Tuning an antibody against a Streptomyces SsgA family regulator

The target is an SsgA family protein from Streptomyces, a regulator of sporulation and cell division. The site is a largely helical surface where leucines and a histidine lie among glutamates, with an arginine-bearing loop to one side. The binder is an antibody Fv, made of heavy and light variable domains.

Target sequence: MQLLLGPDEAVPVAGRFSYRSDRPYEVEVAFISRGRTVATWLFARELLLAGLHGEAGEGDVRVWPFRRPGEPRRVHIELSTDDSICELSVRASELTPWLEQTAAIVPPGHEGHYLDLDTHLARLLAGKC

Starting design: VH: EVQLVQSGAEVKKPGESLKISCKGSGYSFTYANLHWVRQAPGQRLEWMGSINAYNGKPAYNQKFKDRFVFSLDTSVSTAYLQISSLKAEDTAVYYCARLLFLYLDYWGQGTTVTVSS VL: DIQMTQSPSSVSASVGDRVTITCSASQGDDDELNWYQQKPGKAPKLLIYHAKKLQSGVPSRFSGSGSGTDFTLTISSLQPEDFATYYCQYYEDYAVTFGGGTKLEIK

A model of the two together, with the target as the first chain:
Amino acid sequence: MQLLLGPDEAVPVAGRFSYRSDRPYEVEVAFISRGRTVATWLFARELLLAGLHGEAGEGDVRVWPFRRPGEPRRVHIELSTDDSICELSVRASELTPWLEQTAAIVPPGHEGHYLDLDTHLARLLAGKC
Amino acid sequence: EVQLVQSGAEVKKPGESLKISCKGSGYSFTYANLHWVRQAPGQRLEWMGSINAYNGKPAYNQKFKDRFVFSLDTSVSTAYLQISSLKAEDTAVYYCARLLFLYLDYWGQGTTVTVSS
Amino acid sequence: DIQMTQSPSSVSASVGDRVTITCSASQGDDDELNWYQQKPGKAPKLLIYHAKKLQSGVPSRFSGSGSGTDFTLTISSLQPEDFATYYCQYYEDYAVTFGGGTKLEIK
């Protein structure tokens, strides 16, 4: 995962995407620095699913696909606060398989069937950039 | 289970118009793009374009920009393909297909359109 | 725009034969190439996605290989139900490009 600092400037950042079947509408992204979580964002899984193939946004979160000619396909995530904007970039080749795993656990459109599930089998692989 | 069900076969005369429907079920309709694919008799698959079910924005193959319109009614999870000023070369089977994870995983059964005088 | 070259355009083969179909993209740097099977009068059916991954319910005699711009579909031992038309398809930035198709016929 990359933090975008400008048009041609990015730095690698460690991040963990997490999904739970007992919270089937949400995705958690944790930013890791020096082995510690330094920030956590929660937003709708729908934004990542829709953001694979077009711009999607709700509240302080925007997601869209991005590709420069000759470069791997990426997904950009914009996180806005009152006084700053943070732009993140994840390879589509890493994000898509993770989203497919979440869909195998809770099919999109069937989230309501999984509310209040208390199960340890709903864990997801944590991902790092 | 995910299904895409298209409207029935059409027989039309040149100059008429038609509207094909594609109803999705078994998934959240707004999560995916819907693509339209044409196949004339004995011919290859031909991509016509897509519509983003999240924001309603269509994208057209340049060949199909003039007489072909994609639209949605999200309240009934249905996409539409409208063809105006029909020509004999519009005779084909028209498919809708879902793209969620960057491949067309579910296809409608196809709508056969015959345009003849 | 991406151009897809699929070859051969047709192939005659016998049950039990090994068949290889190729697809070349004019450009590309990922594995977003997919393979479909179509029988007469039917909608296409997804066989392989992300170049190499087998769709659920597809027999293991089907396999995909390749990366970047050059991709291959292999059927290791043809069965009677495999006689169909096969299409490759590449996805780039909202656009879908199909190969010209390969008609697989009984010899």
């Amino acid at each position: 995962m990359q933090l975008l600092l400008g048009p041609d400037e990015a730095v690698p950042v460690a991040g963990r995407f997490s999904y739970r079947s007992d919270r089937p509408y949400e995705v958690e992204v944790a930013f890791i620095s020096r082995g510690r979580t330094v920030a956590t964002w929660l937003f709708a899984r729908e934004l990542l699913l829709a953001g694979l193939h077009g711009e999607a946004g709700e509240g302080d979160v925007r997601v869209w696909p991005f590709r420069r000619p000759g470069e791997p396909r990426r997904v950009h995530i914009e996180l806005s606060t009152d006084d700053s904007i943070c732009e993140l970039s994840v390879r589509a080749s890493e994000l898509t398989p993770w989203l497919e795993q979440t869909a195998a656990i809770v099919p999109p459109g069937h989230e309501g069937h999984y509310l209040d599930l208390d199960t340890h089998l709903a864990r997801l692989l944590a991902g790092k950039c | 289970e995910v299904q895409l069900v298209q409207s029935g076969a059409e027989v039309k005369k040149p100059g008429e118009s038609l509207k094909i429907s594609c109803k999705g079920s078994g998934y959240s309709f707004t999560y995916a793009n819907l693509h339209w694919v044409r196949q004339a008799p004995g011919q290859r698959l031909e991509w016509m374009g897509s519509i983003n079910a999240y924001n309603g924005k269509p994208a057209y193959n340049q060949k199909f920009k003039d007489r072909f319109v994609f639209s949605l009614d999200t309240s009934v999870s249905t996409a539409y393909l409208q063809i105006s000023s029909l020509k004999a070369e519009d005779t084909a089977v028209y498919y809708c297909a879902r793209l969620l994870f960057l491949y067309l995983d579910y296809w409608g059964q196809g709508t056969t359109v015959t345009v003849s005088s | 725009d991406i151009q897809m070259t699929q070859s051969p355009s047709s192939v005659s083969a016998s049950v039990g034969d090994r068949v290889t179909i190729t697809c070349s993209a004019s450009q590309g740097d990922d594995d977003e190439l997919n393979w479909y099977q179509q029988k007469p009068g039917k909608a296409p059916k997804l066989l392989i996605y992300h170049a190499k991954k087998l769709q659920s319910g597809v027999p293991s005699r089907f396999s995909g290989s390749g990366s970047g711009t050059d991709f291959t579909l292999t059927i290791s031992s043809l069965q009677p139900e495999d006689f169909a038309t096969y299409y490759c398809q590449y996805y780039e930035d909202y656009a879908v490009t199909f190969g010209g198709g390969t008609k697989l016929e009984i010899k």

All structures and binding changes here are computed predictions, unconfirmed by measurement. Numbering runs sequentially along each chain, without an antibody scheme. Antibody residues are marked heavy or light, and all others belong to the target.

At the start, heavy Phe101 in CDR-H3 lies against Leu49, Thr96, Leu99, Glu100 and Ala103. Heavy Tyr31 and heavy Tyr54 both meet Glu46, several antibody residues gather around His53, and light-chain aspartates pair with Arg67 and Arg73.

The first mutant carries heavy Leu102→Pro in CDR-H3 and is expected to enhance affinity. The leucine rested on Leu52, whereas the proline meets Thr96 and heavy Phe101 takes over Leu52. His53 gains a hydrogen bond to the heavy Leu100 backbone and loses those to heavy Tyr31 and heavy Asn33. Proline restricts the backbone, so it may help by reseating the loop. This becomes the running best.

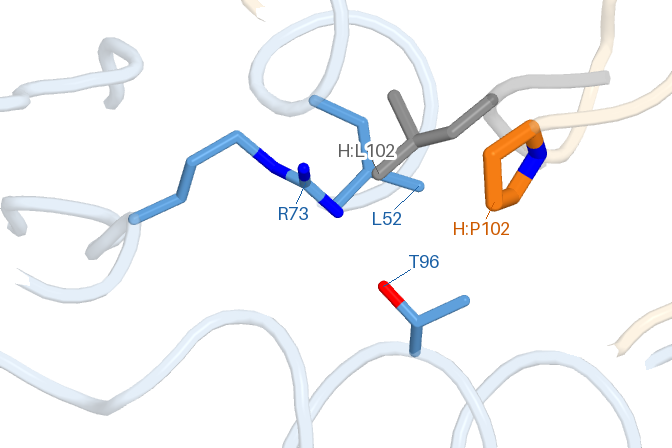
Heavy Leu102→Pro, with the old side chain gray, the new one orange, and target Leu52, Arg73 and Thr96 blue. Each close-up shows one of several predicted models, with close polar atoms joined by dashes; the text goes by what most predictions agree on, which may be fewer bonds.

Light Glu92→Asp, in CDR-L3, is predicted to leave affinity about the same. Either acid forms a salt bridge with Arg67, so side-chain length seems to matter little here. The edit is not kept.

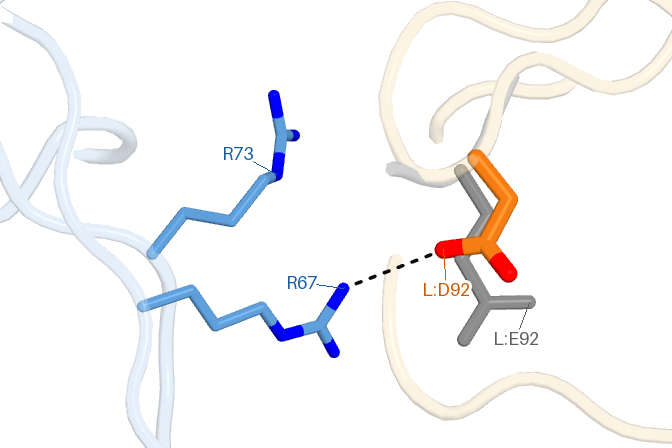
Light Glu92→Asp beside target Arg67 and Arg73.

The next mutant combines heavy Gly26→Asp, heavy Pro102→Tyr, light Glu92→Asp and light Tyr94→Asn, and is predicted to stabilize the complex. Heavy Tyr102 trades the proline's Thr96 contact for Leu52, His53 and Arg73, and hydrogen bonds to the Leu52 backbone. In CDR-L3, light Asn94 gives up the tyrosine's contact with Pro65 and bonds to the His53 backbone, which heavy Asn52 releases. Light Asp92 pairs with both arginines, while heavy Asp26 in CDR-H1 keeps the glycine's backbone bond to His110.

The new tyrosine, offering both a broad ring and a hydroxyl, is a plausible contributor, but no single edit can take the credit. All four enter the running best.

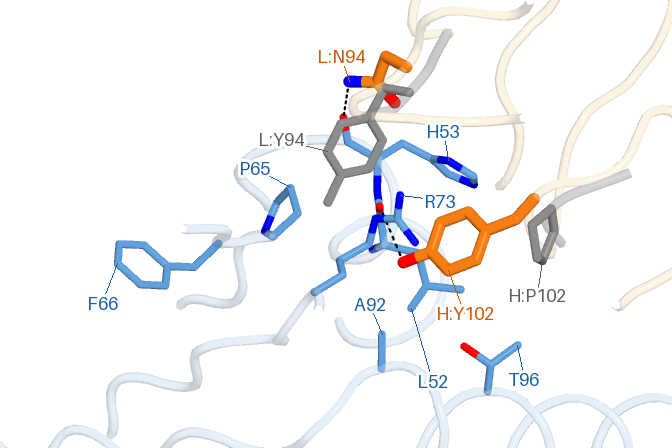
Heavy Pro102→Tyr and light Tyr94→Asn near target Leu52, His53, Pro65, Arg73 and Thr96.

In CDR-H1, heavy Tyr31→His is predicted to be harmless but no improvement. Histidine stays against Glu46 and Leu49, loses Pro108, and exchanges a hydrogen bond to Glu111 for one to Glu46. Heavy Ser28 picks up Pro108, which may help even the trade. The tyrosine stays.

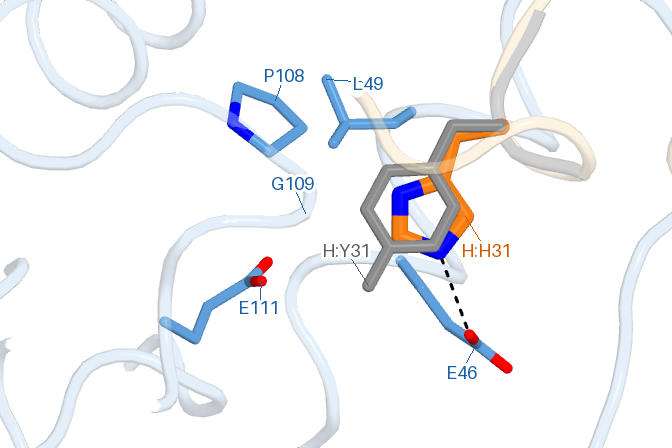
Heavy Tyr31→His with target Glu46, Leu49, Pro108 and Glu111.

Heavy Tyr31→Leu, heavy Asn33→Thr, heavy Tyr54→Lys and heavy Phe101→Arg together are expected to reduce affinity sharply. The mutant cannot be placed reliably on the target, so its contacts are unknown. It removes three aromatic rings from the interface, alters a neighbour of His53, and puts a charge where phenylalanine lay among Leu49, Leu52 and Leu99. Any of these could be costly, and none is carried forward.

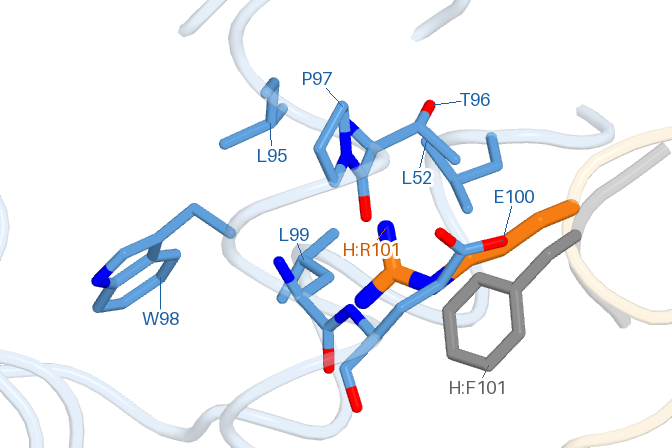
Heavy Phe101→Arg, laid onto the earlier design's pose, near target Leu52, Thr96, Leu99 and Glu100.

Another mutant brings heavy Tyr31→Phe, heavy Tyr54→Glu, heavy Leu99→Val and light Asp30→Thr, and is predicted to destabilize the complex greatly. Heavy Tyr54, in CDR-H2, covered Glu46, Ala50 and Ala56 and bonded to the Gly57 backbone. Glutamate instead sets a negative charge near Glu46, where repulsion is likely. Heavy Phe31 lacks the hydroxyl that reached Glu111, light Thr30 drops both arginine salt bridges, and light Asp29 loses its bridge to Arg67. A new backbone bond from heavy Val99 to His53 apparently cannot compensate, and the running best stands.

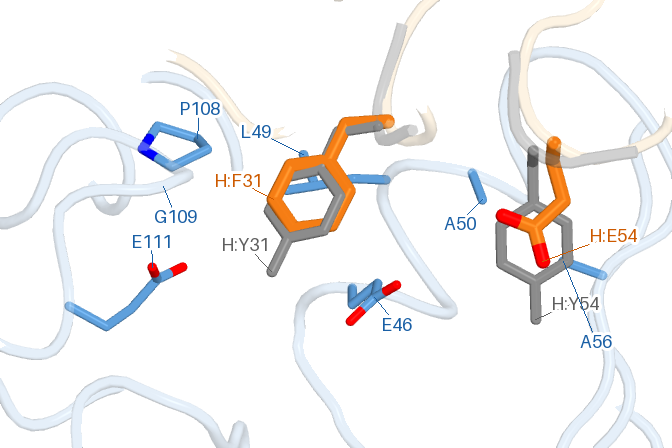
Heavy Tyr31→Phe and heavy Tyr54→Glu around target Glu46, Leu49, Ala50, Ala56 and Glu111.

With light Asn94→Asp, predicted affinity is essentially unchanged. The aspartate only grazes His53 and loses the hydrogen bond to its backbone, suggesting that this bond is worth little. The asparagine remains.

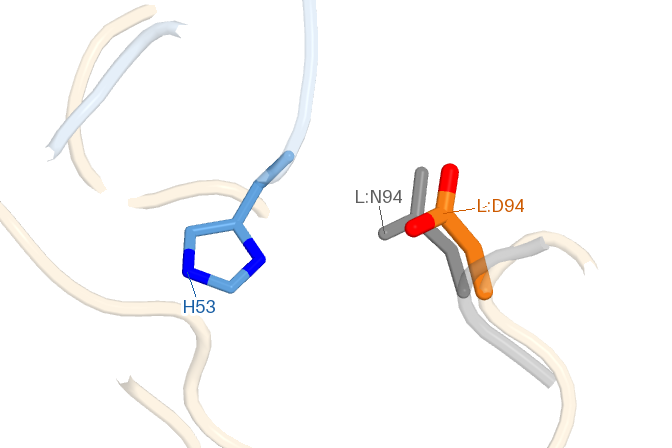
Light Asn94→Asp next to target His53.

Heavy Tyr27→Phe, in CDR-H1, is predicted to be neutral. Both rings just brush Pro108 and Gly109, leaving the hydroxyl no evident job. Elsewhere, heavy Tyr102 gains contact with Thr96 and loses its bond to Leu52. The edit is set aside.

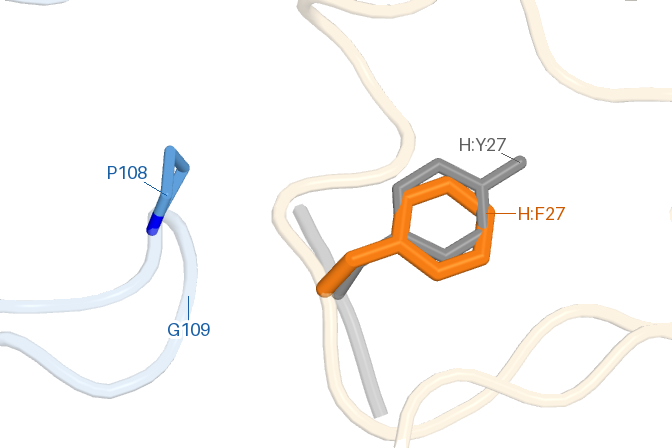
Heavy Tyr27→Phe beside target Pro108 and Gly109.

In CDR-L1, light Asp30→Tyr is expected to neither enhance nor reduce affinity. Salt bridges to Arg67 and Arg73 give way to a ring resting on Ser93. The new contact may offset the loss, or the neighbouring light-chain acids may be enough for the arginines. The running best keeps its aspartate.

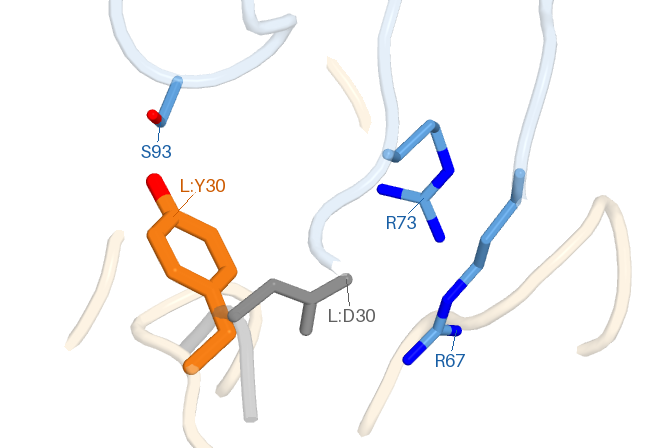
Light Asp30→Tyr with target Arg67, Arg73 and Ser93.

The combination of heavy Tyr54→Phe, heavy Leu99→Ile, heavy Phe101→Ile and heavy Tyr102→Gly is predicted to be very harmful. Heavy Phe54 holds Ala50 and Ala56 but loses Glu46 and the Gly57 bond. Heavy Ile101 no longer reaches Ala103, and heavy Gly102 makes no lasting contact where tyrosine spanned Leu52, His53 and Arg73. There are gains, including heavy Ile99 settling against His53, but a less bulky, more flexible CDR-H3 may fill the site poorly. The mutant is dropped.

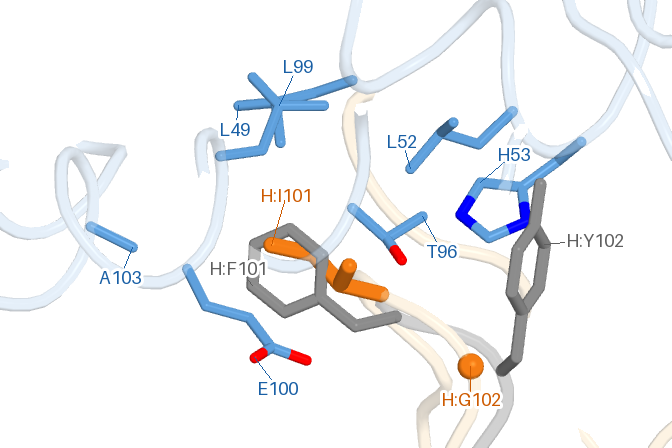
Heavy Phe101→Ile and heavy Tyr102→Gly facing target Leu49, Leu52, His53, Thr96 and Ala103.

Light Asn94→Ala is predicted to make little difference to affinity. Alanine loses the His53 backbone bond and finds no stable partner, while light Asp93 gains a salt bridge to Arg73. The bond again looks dispensable, though the running best is unchanged.

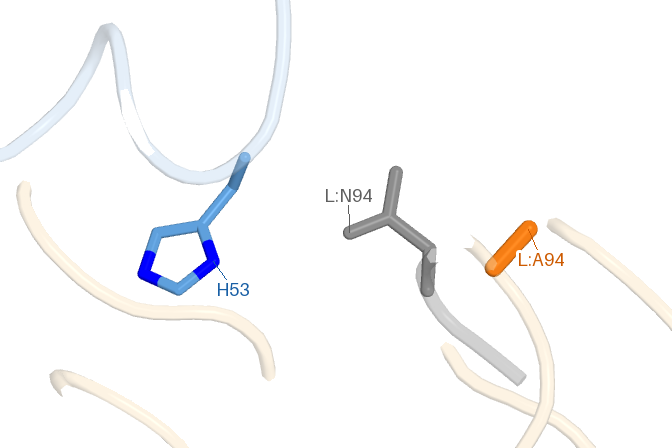
Light Asn94→Ala near target His53.

A mutant with heavy Ser28→Asp, heavy Tyr54→Arg, heavy Tyr103→Phe and light Asp30→Ser is expected to reduce affinity. Heavy Arg54 forms a salt bridge with Glu46 and keeps Ala50, but gives up Ala56 and Gly57. Heavy Phe103 cannot make the tyrosine's hydrogen bond to Glu100, and light Ser30 releases both arginines, although light Glu32 picks up Arg73. Heavy Asp28 stays at the fringe, as the serine did. The new charge pairs seem not to cover the combined losses, and the edits are discarded.

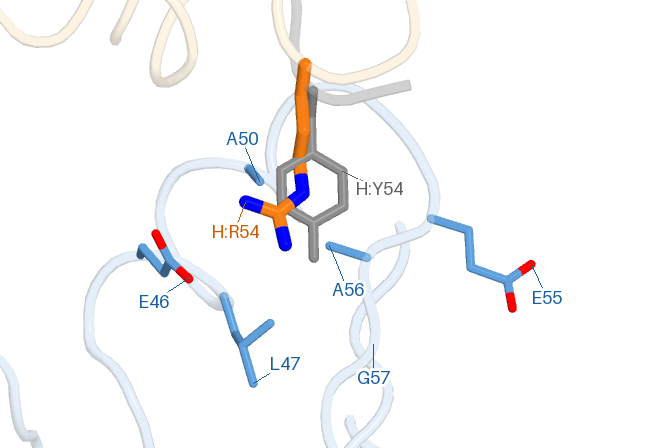
Heavy Tyr54→Arg among target Glu46, Ala50, Ala56 and Gly57.

Light Lys53→Asn, in CDR-L2, is predicted to leave the complex about as stable as before. The lysine only skimmed Pro97 and Glu100, so little seems lost when asparagine falls out of contact. Light His50 loses its bond to Glu100, while heavy Leu100 meets Leu49 and light Glu32 pairs with Arg73. The lysine is retained.

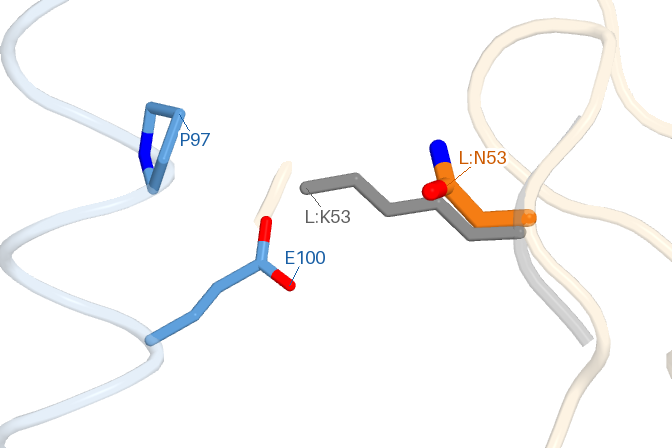
Light Lys53→Asn beside target Pro97 and Glu100.

In CDR-H3, heavy Tyr103→His is predicted to be harmless, without a gain. Histidine loses the hydrogen bond and most of the contact with Glu100. Other contacts shift both ways and may cancel: heavy Thr30 bonds to Glu46, for example, while heavy Leu100 loses its bond to His53. The edit is not adopted.

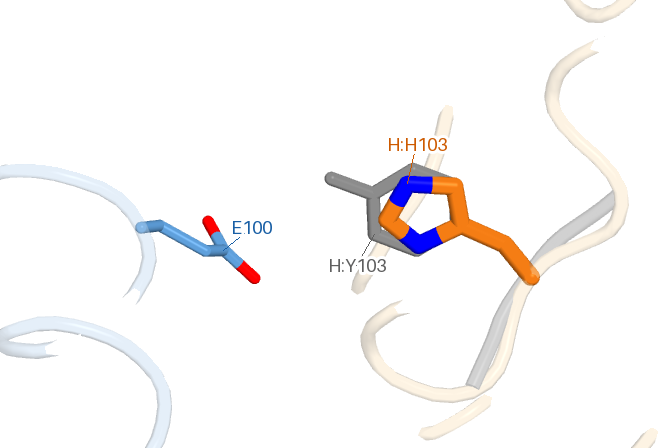
Heavy Tyr103→His next to target Glu100.

Light Glu32→Tyr, in CDR-L1, is expected to enhance affinity. Its own contacts hardly explain why, since the glutamate grazed Arg73 and the tyrosine only brushes Arg73, Ala92 and Ser93. The benefit may be indirect. Heavy Tyr102 gains a hydrogen bond to Arg73 and contact with Thr96, and light Asp29 meets Gly70. Against that, heavy Phe101 leaves Thr96, light Asp30 loses its Arg73 salt bridge, and light His50 loses its Glu100 bond. The edit is kept.

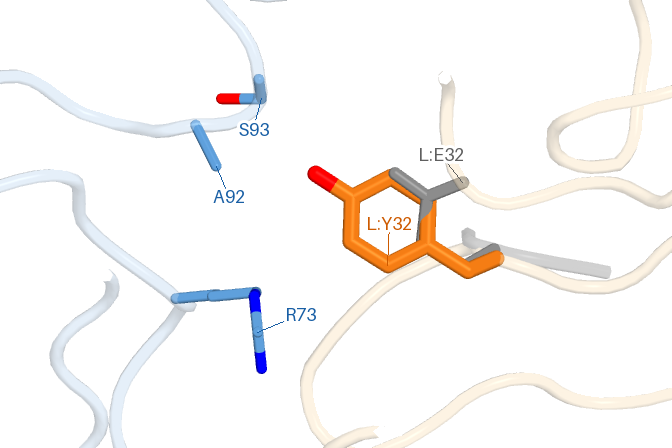
Light Glu32→Tyr with target Arg73, Ala92 and Ser93.

That mutant is the best overall, and is predicted to bind far better than the start. It carries heavy Gly26→Asp, heavy Leu102→Tyr, light Glu32→Tyr, light Glu92→Asp and light Tyr94→Asn.

Final design: VH: EVQLVQSGAEVKKPGESLKISCKGSDYSFTYANLHWVRQAPGQRLEWMGSINAYNGKPAYNQKFKDRFVFSLDTSVSTAYLQISSLKAEDTAVYYCARLLFYYLDYWGQGTTVTVSS VL: DIQMTQSPSSVSASVGDRVTITCSASQGDDDYLNWYQQKPGKAPKLLIYHAKKLQSGVPSRFSGSGSGTDFTLTISSLQPEDFATYYCQYYDDNAVTFGGGTKLEIK

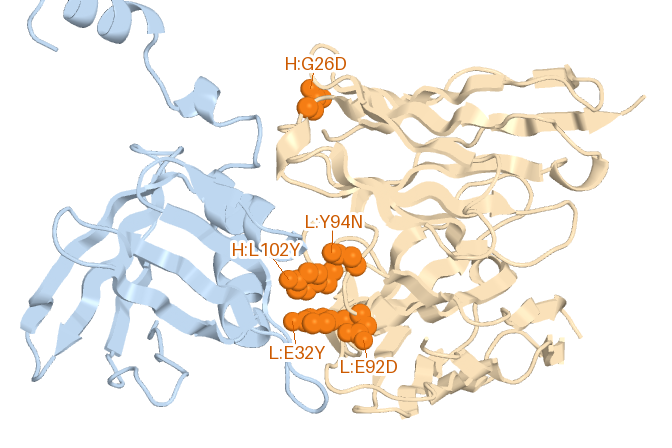
The final complex, with the target pale blue, the antibody pale orange, and side chains that differ from the start as orange spheres.

For this target, the predictions favor an aromatic heavy-chain core: heavy Phe101 on the patch of Leu49, Leu52 and Leu99, heavy Tyr102 across Leu52, His53 and Arg73, and heavy Tyr54 over Ala50 and Ala56 with a bond to Gly57. Heavy position 31 accepts tyrosine or histidine. On the light chain, they favor tyrosine over glutamate at position 32, beside a group of acids facing Arg67 and Arg73, of which light Asp30 can give way to tyrosine. Heavy positions 27 and 103 and light positions 53 and 94 tolerate the single edits tried.

The predictions argue against putting charges in place of the core rings or stripping several rings at once. Every mutant that replaces heavy Tyr54 or heavy Phe101 is expected to bind less well, although those edits always come with others, so their individual costs remain uncertain.